The starting design is an antibody Fv set against helices of the flagellar protein FliJ from an unclassified Sphingomonas. Every structure and outcome here comes from a predictive model, and no binding has been measured.

Target, possibly one domain of the protein: MTRHASSALIRIEELRLMQRVVAQVAAVEAAAHETYTLAALDRAISQRDGTLEQWHQQLSGSVFSPEISTGFAAAFQRSDERVVLAGDTATAATAERQACDQAWRQSDAHCRQAGSLLAESRRYEARARDEKAMETAADRISLSWRRR

Starting design: VH: EVQLQESGPSLVKPSQTLSLTCSVTGDSITSDYWSWIRKFPGNKLEYMGYINNDGETFYHPSLKSRISITRDTSKNQYYLQLNSVTTEDTATYYCASSGPRVWGAGTTVTVSS VL: DIVLTQSPATLSVTPGDSVSLSCRASQSISQILHWYQQKSHESPRLLIKYAQRLMSGIPSRFSGSGSGTDFTLSINSVETEDFGMYFCQQKRYFLTTFGGGTKLEIK

This is the structural model for those sequences.
């Protein structure tokens, strides 16, 4: 009879449930961060398009200035570099979200396994108690039959 | 909810100017940027250009010498003009909000003598 | 211009089949590729942004993958409402361009 086996399995299940909560929180936070980085990428693309639009308006003013045109070209180049950076950031956020989703799936599988082991241990202990109760009942029936 | 509707002639002769109107309801045209996109008979899509919330425009370089996009904020409309059209300008023309988020239904323009 | 090459041009399938549509870019566009659906006599509808982000209201049987130059739109168990044209669009480079399209039709 092993009270320690179910007791140990209860503690393991508690640990796995806590680990799953931590993994779930991480997955939720990673998904929110990914959404934020994609919104930032949207804005970077819009800002780049707006920079080129401002340059086009300057040229349409019918006065060409090499100094002003050089300034707009540099601003456009910097805005395009921000698109690259925002894109890289979004790619990394997606990879992190995927890694967190995988870790959550693994922790969930560990929780199910721990629950199954505990349930199995409890069924074994219940069967052992029932077998002992049946032996006790059989002994009482045998004893009562003799007095009759 | 934003809705866009194109209007204009369905037939234009070569060398003439194609003029289209996009009527916007459900939002002010000063709150977004607004595009023209066309789809050629072979299903090719071409982004033609836009007008932004400040009235500033951008045009596809291949169209730059012939295209004009303007707006009338009091009518909540924006417009496409394409000068000196040829049969190669035959297409379905769409107006669209930024992104695009919402497309108009499209209007087919045939350029033919 | 960034050329987007879609293949196949036409894909004939029976409802219930699973399909993959390809979009290949002439140079890297990172993940800045969007997928549109256009049914007959309708305006194009945005399905997927940034290669794999499914837009709200789009059924989960649609998915996207890829980065760089090779991109795939997948439809798991095609339904009758899915037939139509599919286009990819790049916005990595300022002058947005579209692919030539893939027609998904009933066999």
């Amino acid at each position: 009879m092993t009270r320690h086996a179910s007791s140990a399995l209860i503690r393991i299940e508690e640990l796995r449930l806590m680990q799953r909560v931590v993994a779930q929180v991480a997955a939720v936070e990673a998904a929110a961060h990914e959404t934020y980085t994609l919104a930032a990428l949207d804005r970077a693309i819009s800002q780049r398009d707006g920079t080129l639009e401002q340059w086009h308006q300057q040229l349409s003013g019918s006065v060409f200035s090499p100094e002003i045109s050089t300034g707009f070209a540099a601003a456009f180049q910097r805005s395009d570099e921000r698109v690259v950076l925002a894109g890289d950031t979004a790619t990394a956020a997606t990879a992190e979200r995927q890694a967190c989703d995988q870790a959550w799936r693994q922790s969930d599988a560990h929780c199910r396994q721990a629950g199954s082991l505990l349930a199995e241990s409890r069924r074994y202990e219940a069967r052992a108690r029932d077998e002992k109760a049946m032996e006790t009942a059989a002994d009482r029936i045998s004893l009562s039959w003799r007095r009759r | 909810e934003v809705q866009l509707q194109e209007s204009g002639p369905s037939l234009v002769k070569p060398s003439q100017t194609l003029s289209l109107t996009c009527s916007v309801t459900g939002d002010s045209i000063t709150s977004d940027y607004w595009s023209w996109i066309r789809k050629f008979p072979g299903n090719k899509l071409e982004y033609m250009g836009y007008i932004n919330n400040d009235g500033e425009t951008f045009y596809h370089p291949s169209l730059k010498s012939r295209i004009s996009i303007t707006r009338d904020t009091s009518k909540n409309q924006y417009y496409l003009q394409l000068n000196s059209v040829t049969t190669e300008d035959t297409a379905t023309y769409y107006c669209a909000s930024s992104g695009p988020r919402v497309w108009g239904a499209g209007t087919t323009v045939t350029v033919s003598s | 211009d960034i050329v987007l090459t879609q293949s196949p041009a036409t894909l004939s399938v029976t409802p219930g089949d699973s399909v993959s549509l390809s979009c290949r870019a002439s140079q890297s566009i990172s993940q800045i590729l969007h997928w549109y659906q256009q049914k007959s006599h309708e305006s194009p509808r945005l399905l997927i942004k940034y290669a794999q982000r499914l837009m709200s209201g789009i059924p989960s049987r649609f998915s996207g993958s890829g980065s760089g130059t090779d991109f795939t739109l997948s439809i798991n168990s095609v339904e009758t409402e899915d037939f139509g044209m599919y286009f990819c669009q790049q916005k990595r480079y300022f002058l947005t361009t579209f692919g030539g399209g893939t027609k998904l039709e009933i066999k």

Numbering is sequential along each chain. Binder residues are marked HC (heavy chain) or LC (light chain), and unmarked residues belong to the target.

LC Y50 lies across L38, L41, D42 and I45 and hydrogen-bonds to D42, which also forms a salt bridge with LC K49. Nearby, LC I32 meets L41 and I45, and LC R53 meets L38. LC Q31 hydrogen-bonds to T91 and the G87 backbone, and LC Q52 to Q98. The backbones of LC K91 and LC R92 bond to R48, while the LC R92 side chain pairs with D80. LC F94 covers D49 and L52. HC Y50, HC N52 and HC E56 gather around E53.

## Trial 1: CDR-H2

With HC N52→D/HC G55→S, predicted binding is essentially unchanged. The aspartate gives up the asparagine's hydrogen bond to E53 and puts like charges together, while HC position 55 stays off the target. Possibly in compensation, the HC T57 backbone bonds to E53 and HC K64 reaches H56. The starting design remains the baseline.

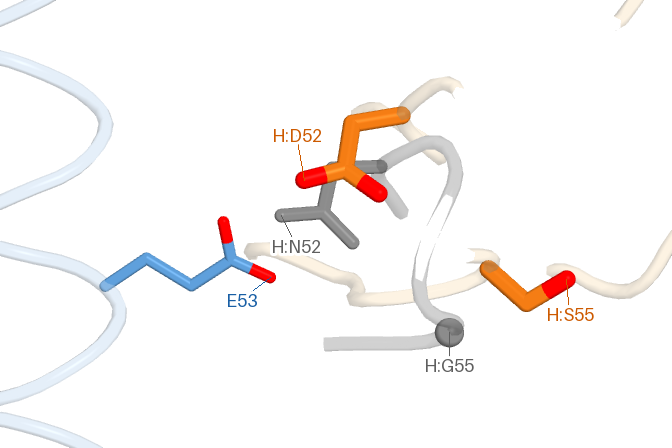
HC N52→D/HC G55→S near E53, with old side chains in gray, new ones in orange and target residues in blue. Throughout, dashed lines are the polar contacts of just the one model drawn; the text follows the consensus of the predictions, so the two can differ.

## Trial 2: CDR-L2 and CDR-L3

LC Y50→W/LC R92→N is predicted to weaken binding greatly. The model cannot place this variant with confidence, so its contacts are unknown. Asparagine cannot reproduce the arginine's salt bridge to D80, and tryptophan may be too bulky for the tyrosine's site. Either could be responsible, and neither is kept.

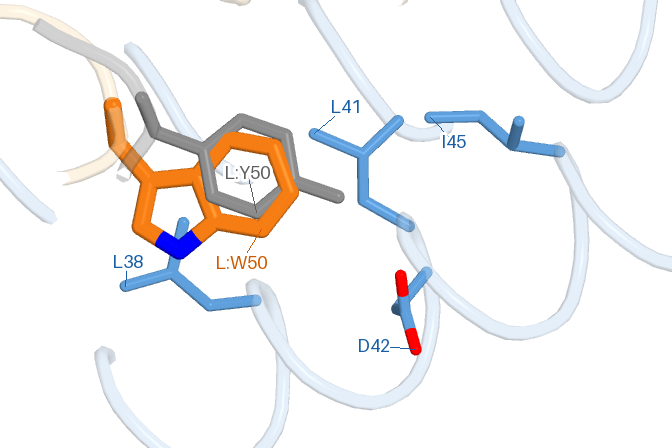
LC Y50→W with L38, L41, D42 and I45.

## Trial 3: CDR-H2 and CDR-L1

For HC N52→R/LC I32→Y, predicted affinity is much lower. Arginine might seem a natural partner for E53, but it settles on no target residue, and the asparagine's hydrogen bond is gone. HC E56 also leaves Q57. The tyrosine retains L41 and I45 and adds contact with V83, including a hydrogen bond to its backbone, yet the pair is dropped.

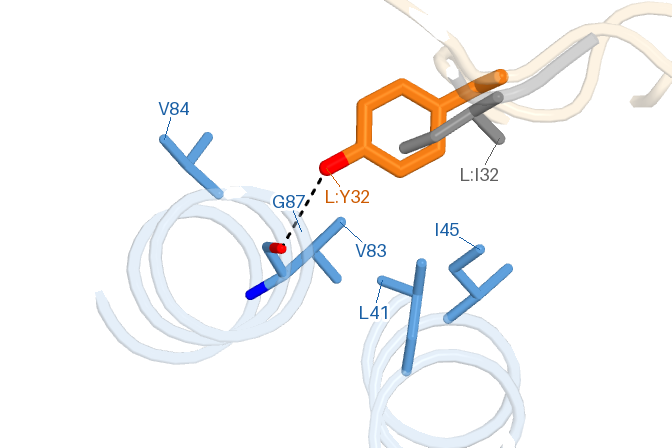
LC I32→Y with L41, I45, V83, V84 and G87.

## Trial 4: CDR-H2 and CDR-L2

HC Y50→D/LC Y50→L is expected to be a weaker binder. The aspartate loses the tyrosine's contact with E53, plausibly through charge repulsion. The leucine reaches L41 and D42 but misses L38 and I45, and it has no hydroxyl to offer D42. The Fv adopts a different pose, and the baseline stands.

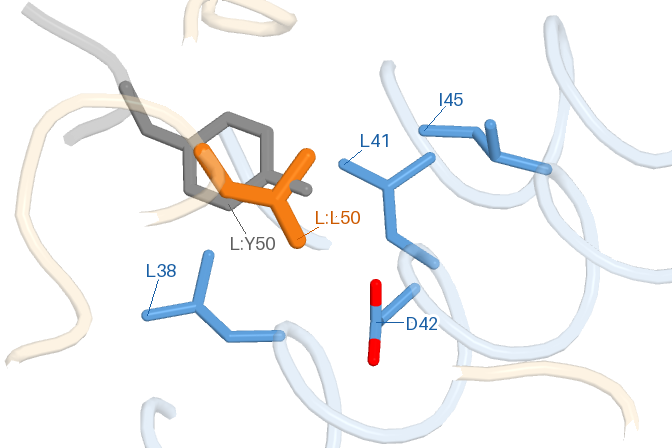
LC Y50→L with L38, L41, D42 and I45.

## Trial 5: CDR-L1 and CDR-L2

Under LC Q31→S/LC Y50→W, predicted binding is sharply reduced. No reliable placement emerges. Serine is probably too short for the glutamine's bonds to G87 and T91. Tryptophan accompanies the same result in trial 2, which casts suspicion on it without isolating its effect. Both edits are discarded.

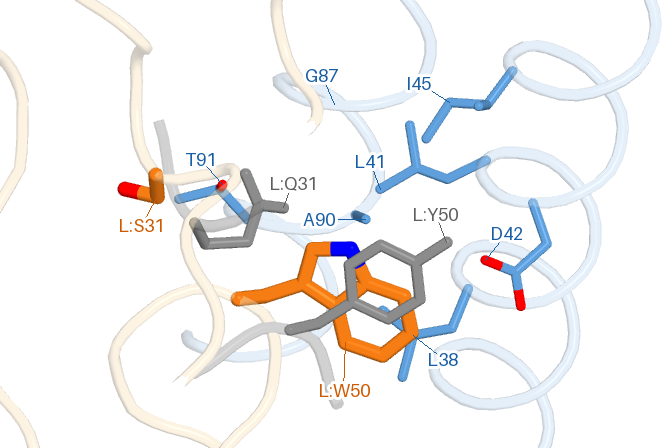
LC Q31→S/LC Y50→W with L38, L41, D42, I45, G87, A90 and T91.

## Trial 6: CDR-H2 and CDR-L3

Predicted binding is weaker with HC G55→T/LC K91→W. The tryptophan preserves the backbone bond to R48 and adds a hydrogen bond to D49, while the threonine, like the glycine, stays clear of the target. These contacts do not explain the loss, and the baseline holds.

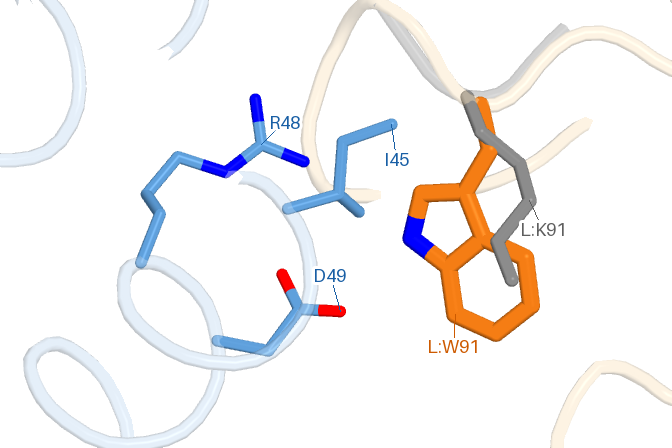
LC K91→W with I45, R48 and D49.

## Trial 7: CDR-L3

LC Y93→A/LC F94→W leaves predicted affinity about the same. LC position 93 only grazes R48 with either side chain, so its ring seems to contribute little. The tryptophan stays against L52 but loses D49. The pair is tolerated without being adopted.

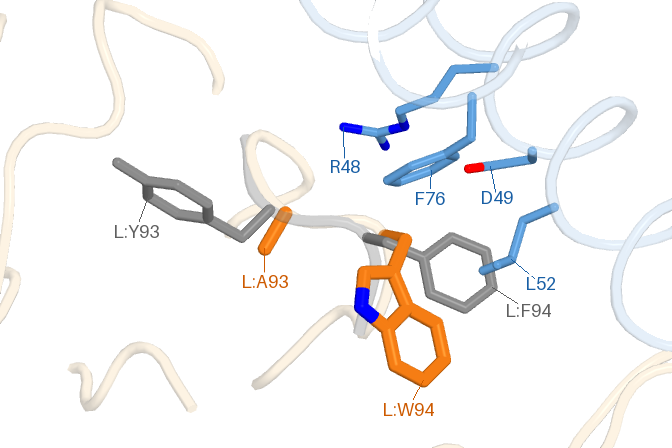
LC Y93→A/LC F94→W with R48, D49, L52 and F76.

## Trial 8: CDR-H2

After HC Y50→F/HC F58→V, predicted binding is virtually unchanged. Lacking the hydroxyl, the ring at HC position 50 rests against D49 instead of E53. The valine meets E53, where the old phenylalanine had no lasting contact, and HC E56 loses Q57. Gains and losses appear to cancel, so the baseline stays.

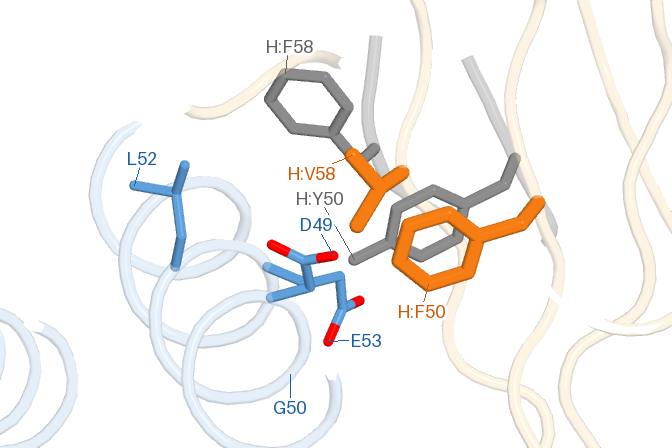
HC Y50→F/HC F58→V with D49, G50, L52 and E53.

## Trial 9: CDR-L2 and CDR-L3

LC Y50→L/LC Y93→N lowers predicted affinity. The leucine covers L38, L41 and D42 but again lacks I45 and the hydrogen bond to D42. Its neighbours rearrange: LC Q52 trades Q98 for E34 and L38, and LC Q31 moves its backbone partner from G87 to T91. LC position 93 remains marginal, making the leucine the likelier cause. Neither edit carries forward.

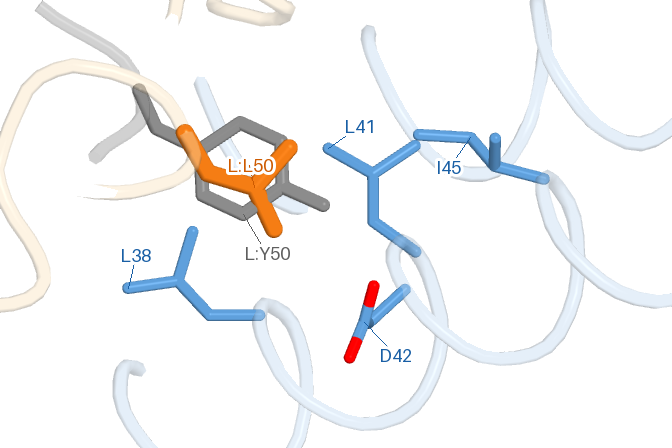
LC Y50→L with L38, L41, D42 and I45.

## Trial 10: CDR-H2 and CDR-L3

HC T57→D/LC R92→L is expected to be a far weaker binder. Its position on the target is too uncertain to read contacts from. Leucine cannot pair with D80, and the aspartate puts a negative charge where threonine brushed E53, H56 and Q57. Both are plausible costs, and the pair is set aside.

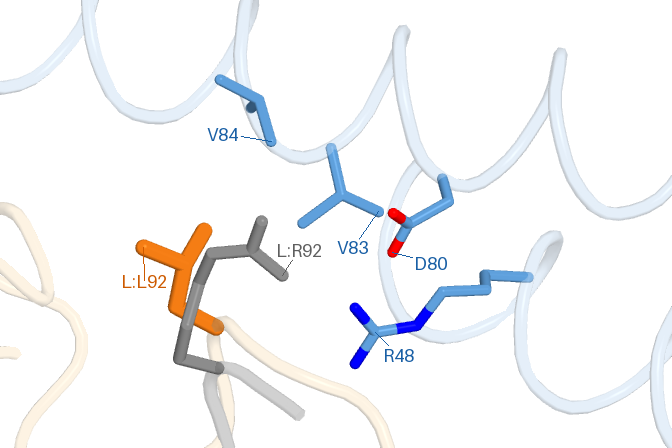
LC R92→L with R48, D80, V83 and V84.

## Trial 11: CDR-H2 and CDR-L2

With HC G55→A/LC Y50→M, predicted binding is reduced. The methionine holds L38 and L41 but turns toward G87, leaving D42 and I45. The alanine makes no contact, although nearby HC N52 loses its bond to E53 and HC E56 leaves Q57. A new contact between LC R53 and E34 apparently cannot make up the difference, and the baseline is retained.

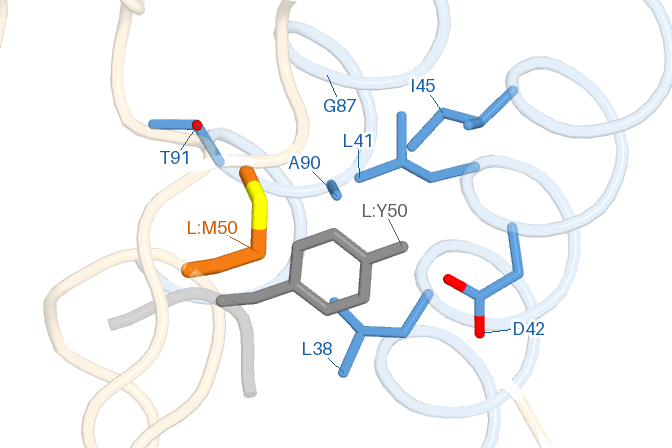
LC Y50→M with L38, L41, D42, I45, G87, A90 and T91.

## Trial 12: CDR-L2

Predicted affinity changes little with LC Y50→I/LC Q52→F. The pose shifts: the isoleucine leaves the tyrosine's site for A90, and the phenylalanine lies against T91 and T94 in place of the bond to Q98. HC N52 loses its bond to E53, but HC Y33 gains S46, and HC Y50 and HC F58 engage D49. This different arrangement may offset the missing tyrosine, though it does not replace the baseline.

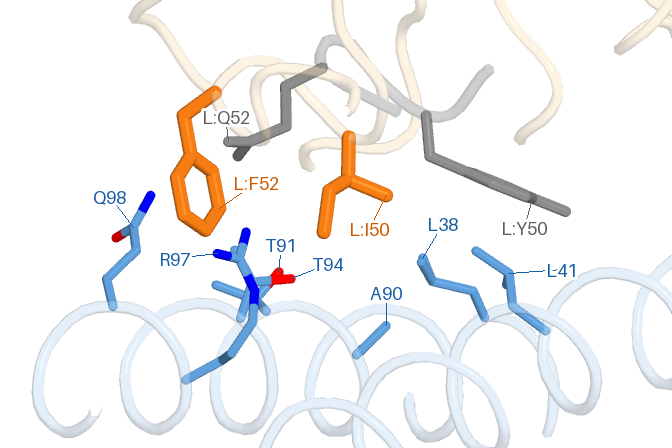
LC Y50→I/LC Q52→F with L38, L41, A90, T91, T94, R97 and Q98.

## Trial 13: CDR-H2 and CDR-H3

HC F58→L/HC S98→Y is predicted to strengthen binding. Neither original residue holds a stable contact. The leucine now nestles against L52, E53 and H56, perhaps fitting the helix surface better than a rigid ring. The tyrosine reaches beyond serine's range to lie on S46 and hydrogen-bond to D49, which LC F94 releases. Either edit or both may supply the gain, and this becomes the baseline.

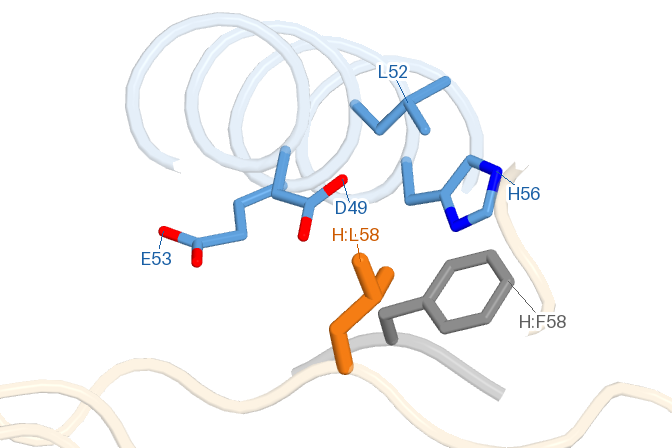
HC F58→L with D49, L52, E53 and H56.

## Trial 14: CDR-L2 and CDR-L3

Against the new baseline, predicted binding is much weaker with LC Y50→M/LC Y93→I. As in trial 11, methionine abandons D42 and I45 for G87, and LC position 93 still only skims R48. HC Y50 loses E53, and LC Q31 its bond to G87, suggesting a disturbance across both chains. Additions elsewhere, including a bond from HC K64 to H56, do not rescue the pair, which is dropped.

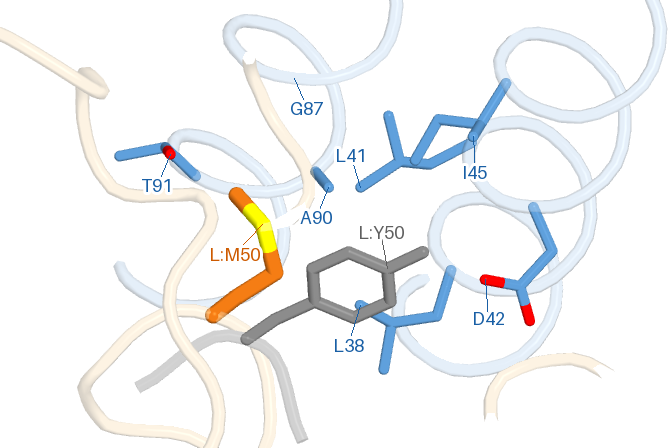
LC Y50→M with L38, L41, D42, I45, G87, A90 and T91.

## Trial 15: CDR-L1 and CDR-L3

LC I32→W/LC F94→Y brings a steep fall in predicted affinity. The model finds no dependable binding geometry. Tryptophan may crowd the space isoleucine fills beside L41 and I45, consistent with the tyrosine result in trial 3. LC position 94 accepts a larger ring in trial 7, though the added hydroxyl cannot be cleared of blame. The baseline is kept.

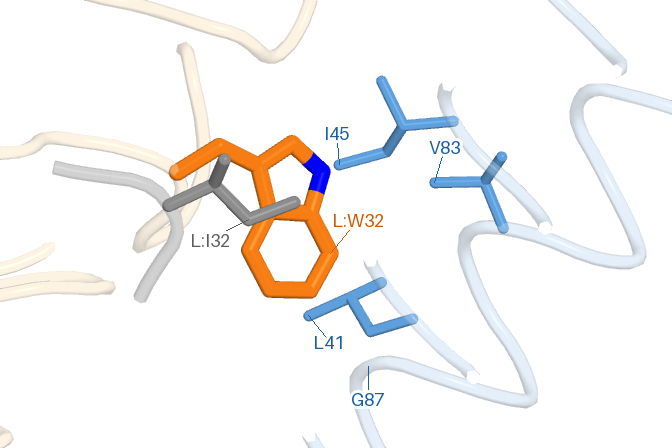
LC I32→W with L41, I45, V83 and G87.

## Trial 16: CDR-H2 and CDR-L1

With HC T57→S/LC S30→Q, predicted binding is improved. Neither old side chain engages the target consistently in the baseline. The longer glutamine hydrogen-bonds to D88 and the V84 backbone. The new serine only brushes H56, but neighbouring HC E56 gains a hydrogen bond to Q57. The glutamine offers the more direct explanation, although the edits are not tested apart. Both are kept.

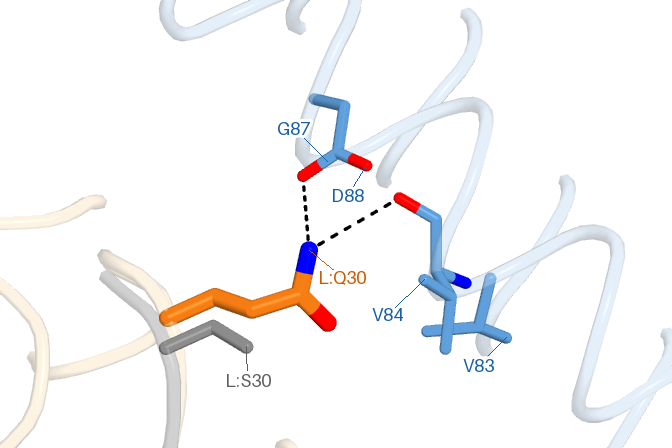
LC S30→Q with V83, V84, G87 and D88.

## The resulting design

The best design carries HC T57→S/HC F58→L/HC S98→Y/LC S30→Q. Its interface is modelled with confidence, and it is expected to be a much stronger binder than the start.

Final sequence: VH: EVQLQESGPSLVKPSQTLSLTCSVTGDSITSDYWSWIRKFPGNKLEYMGYINNDGESLYHPSLKSRISITRDTSKNQYYLQLNSVTTEDTATYYCASYGPRVWGAGTTVTVSS VL: DIVLTQSPATLSVTPGDSVSLSCRASQSIQQILHWYQQKSHESPRLLIKYAQRLMSGIPSRFSGSGSGTDFTLSINSVETEDFGMYFCQQKRYFLTTFGGGTKLEIK

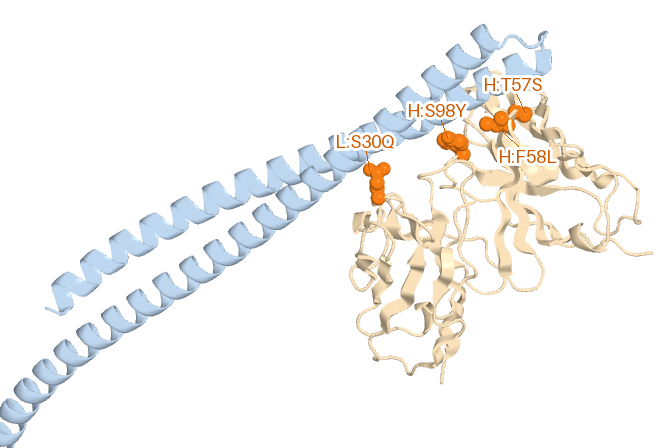
The whole final complex, with the target in pale blue, the binder in pale orange and side chains that differ from the start as orange spheres.

## What the target wants

The predictions favor keeping the light-chain core. The patch formed by L38, L41, D42 and I45 suits LC Y50, whose ring covers hydrophobic surface while its hydroxyl bonds to D42, flanked by compact LC I32 and positive LC K49. D80 appears to want the positive charge of LC R92, and R48 takes hydrogen bonds from the CDR-L3 backbone. LC Q31 and LC Q52 supply amides for G87, T91 and Q98, while LC F94 covers L52.

Predicted gains come from pairs of edits that bring idle positions into contact. They favor a medium aliphatic side chain at HC 58 against L52, E53 and H56, a tyrosine at HC 98 for D49, and a long polar side chain at LC 30 for V84 and D88, with a small neutral residue at HC 57. HC Y50 and HC N52 bond to E53, though that region tolerates some change.

The models argue against large aromatics at LC 32, uncharged replacements at LC 92, and aspartate at HC 50 or HC 57. Replacing LC Y50 lowers predicted affinity except when paired with LC Q52→F in a shifted pose. Since every trial pairs two edits, these warnings are inferences, strongest where the pattern recurs.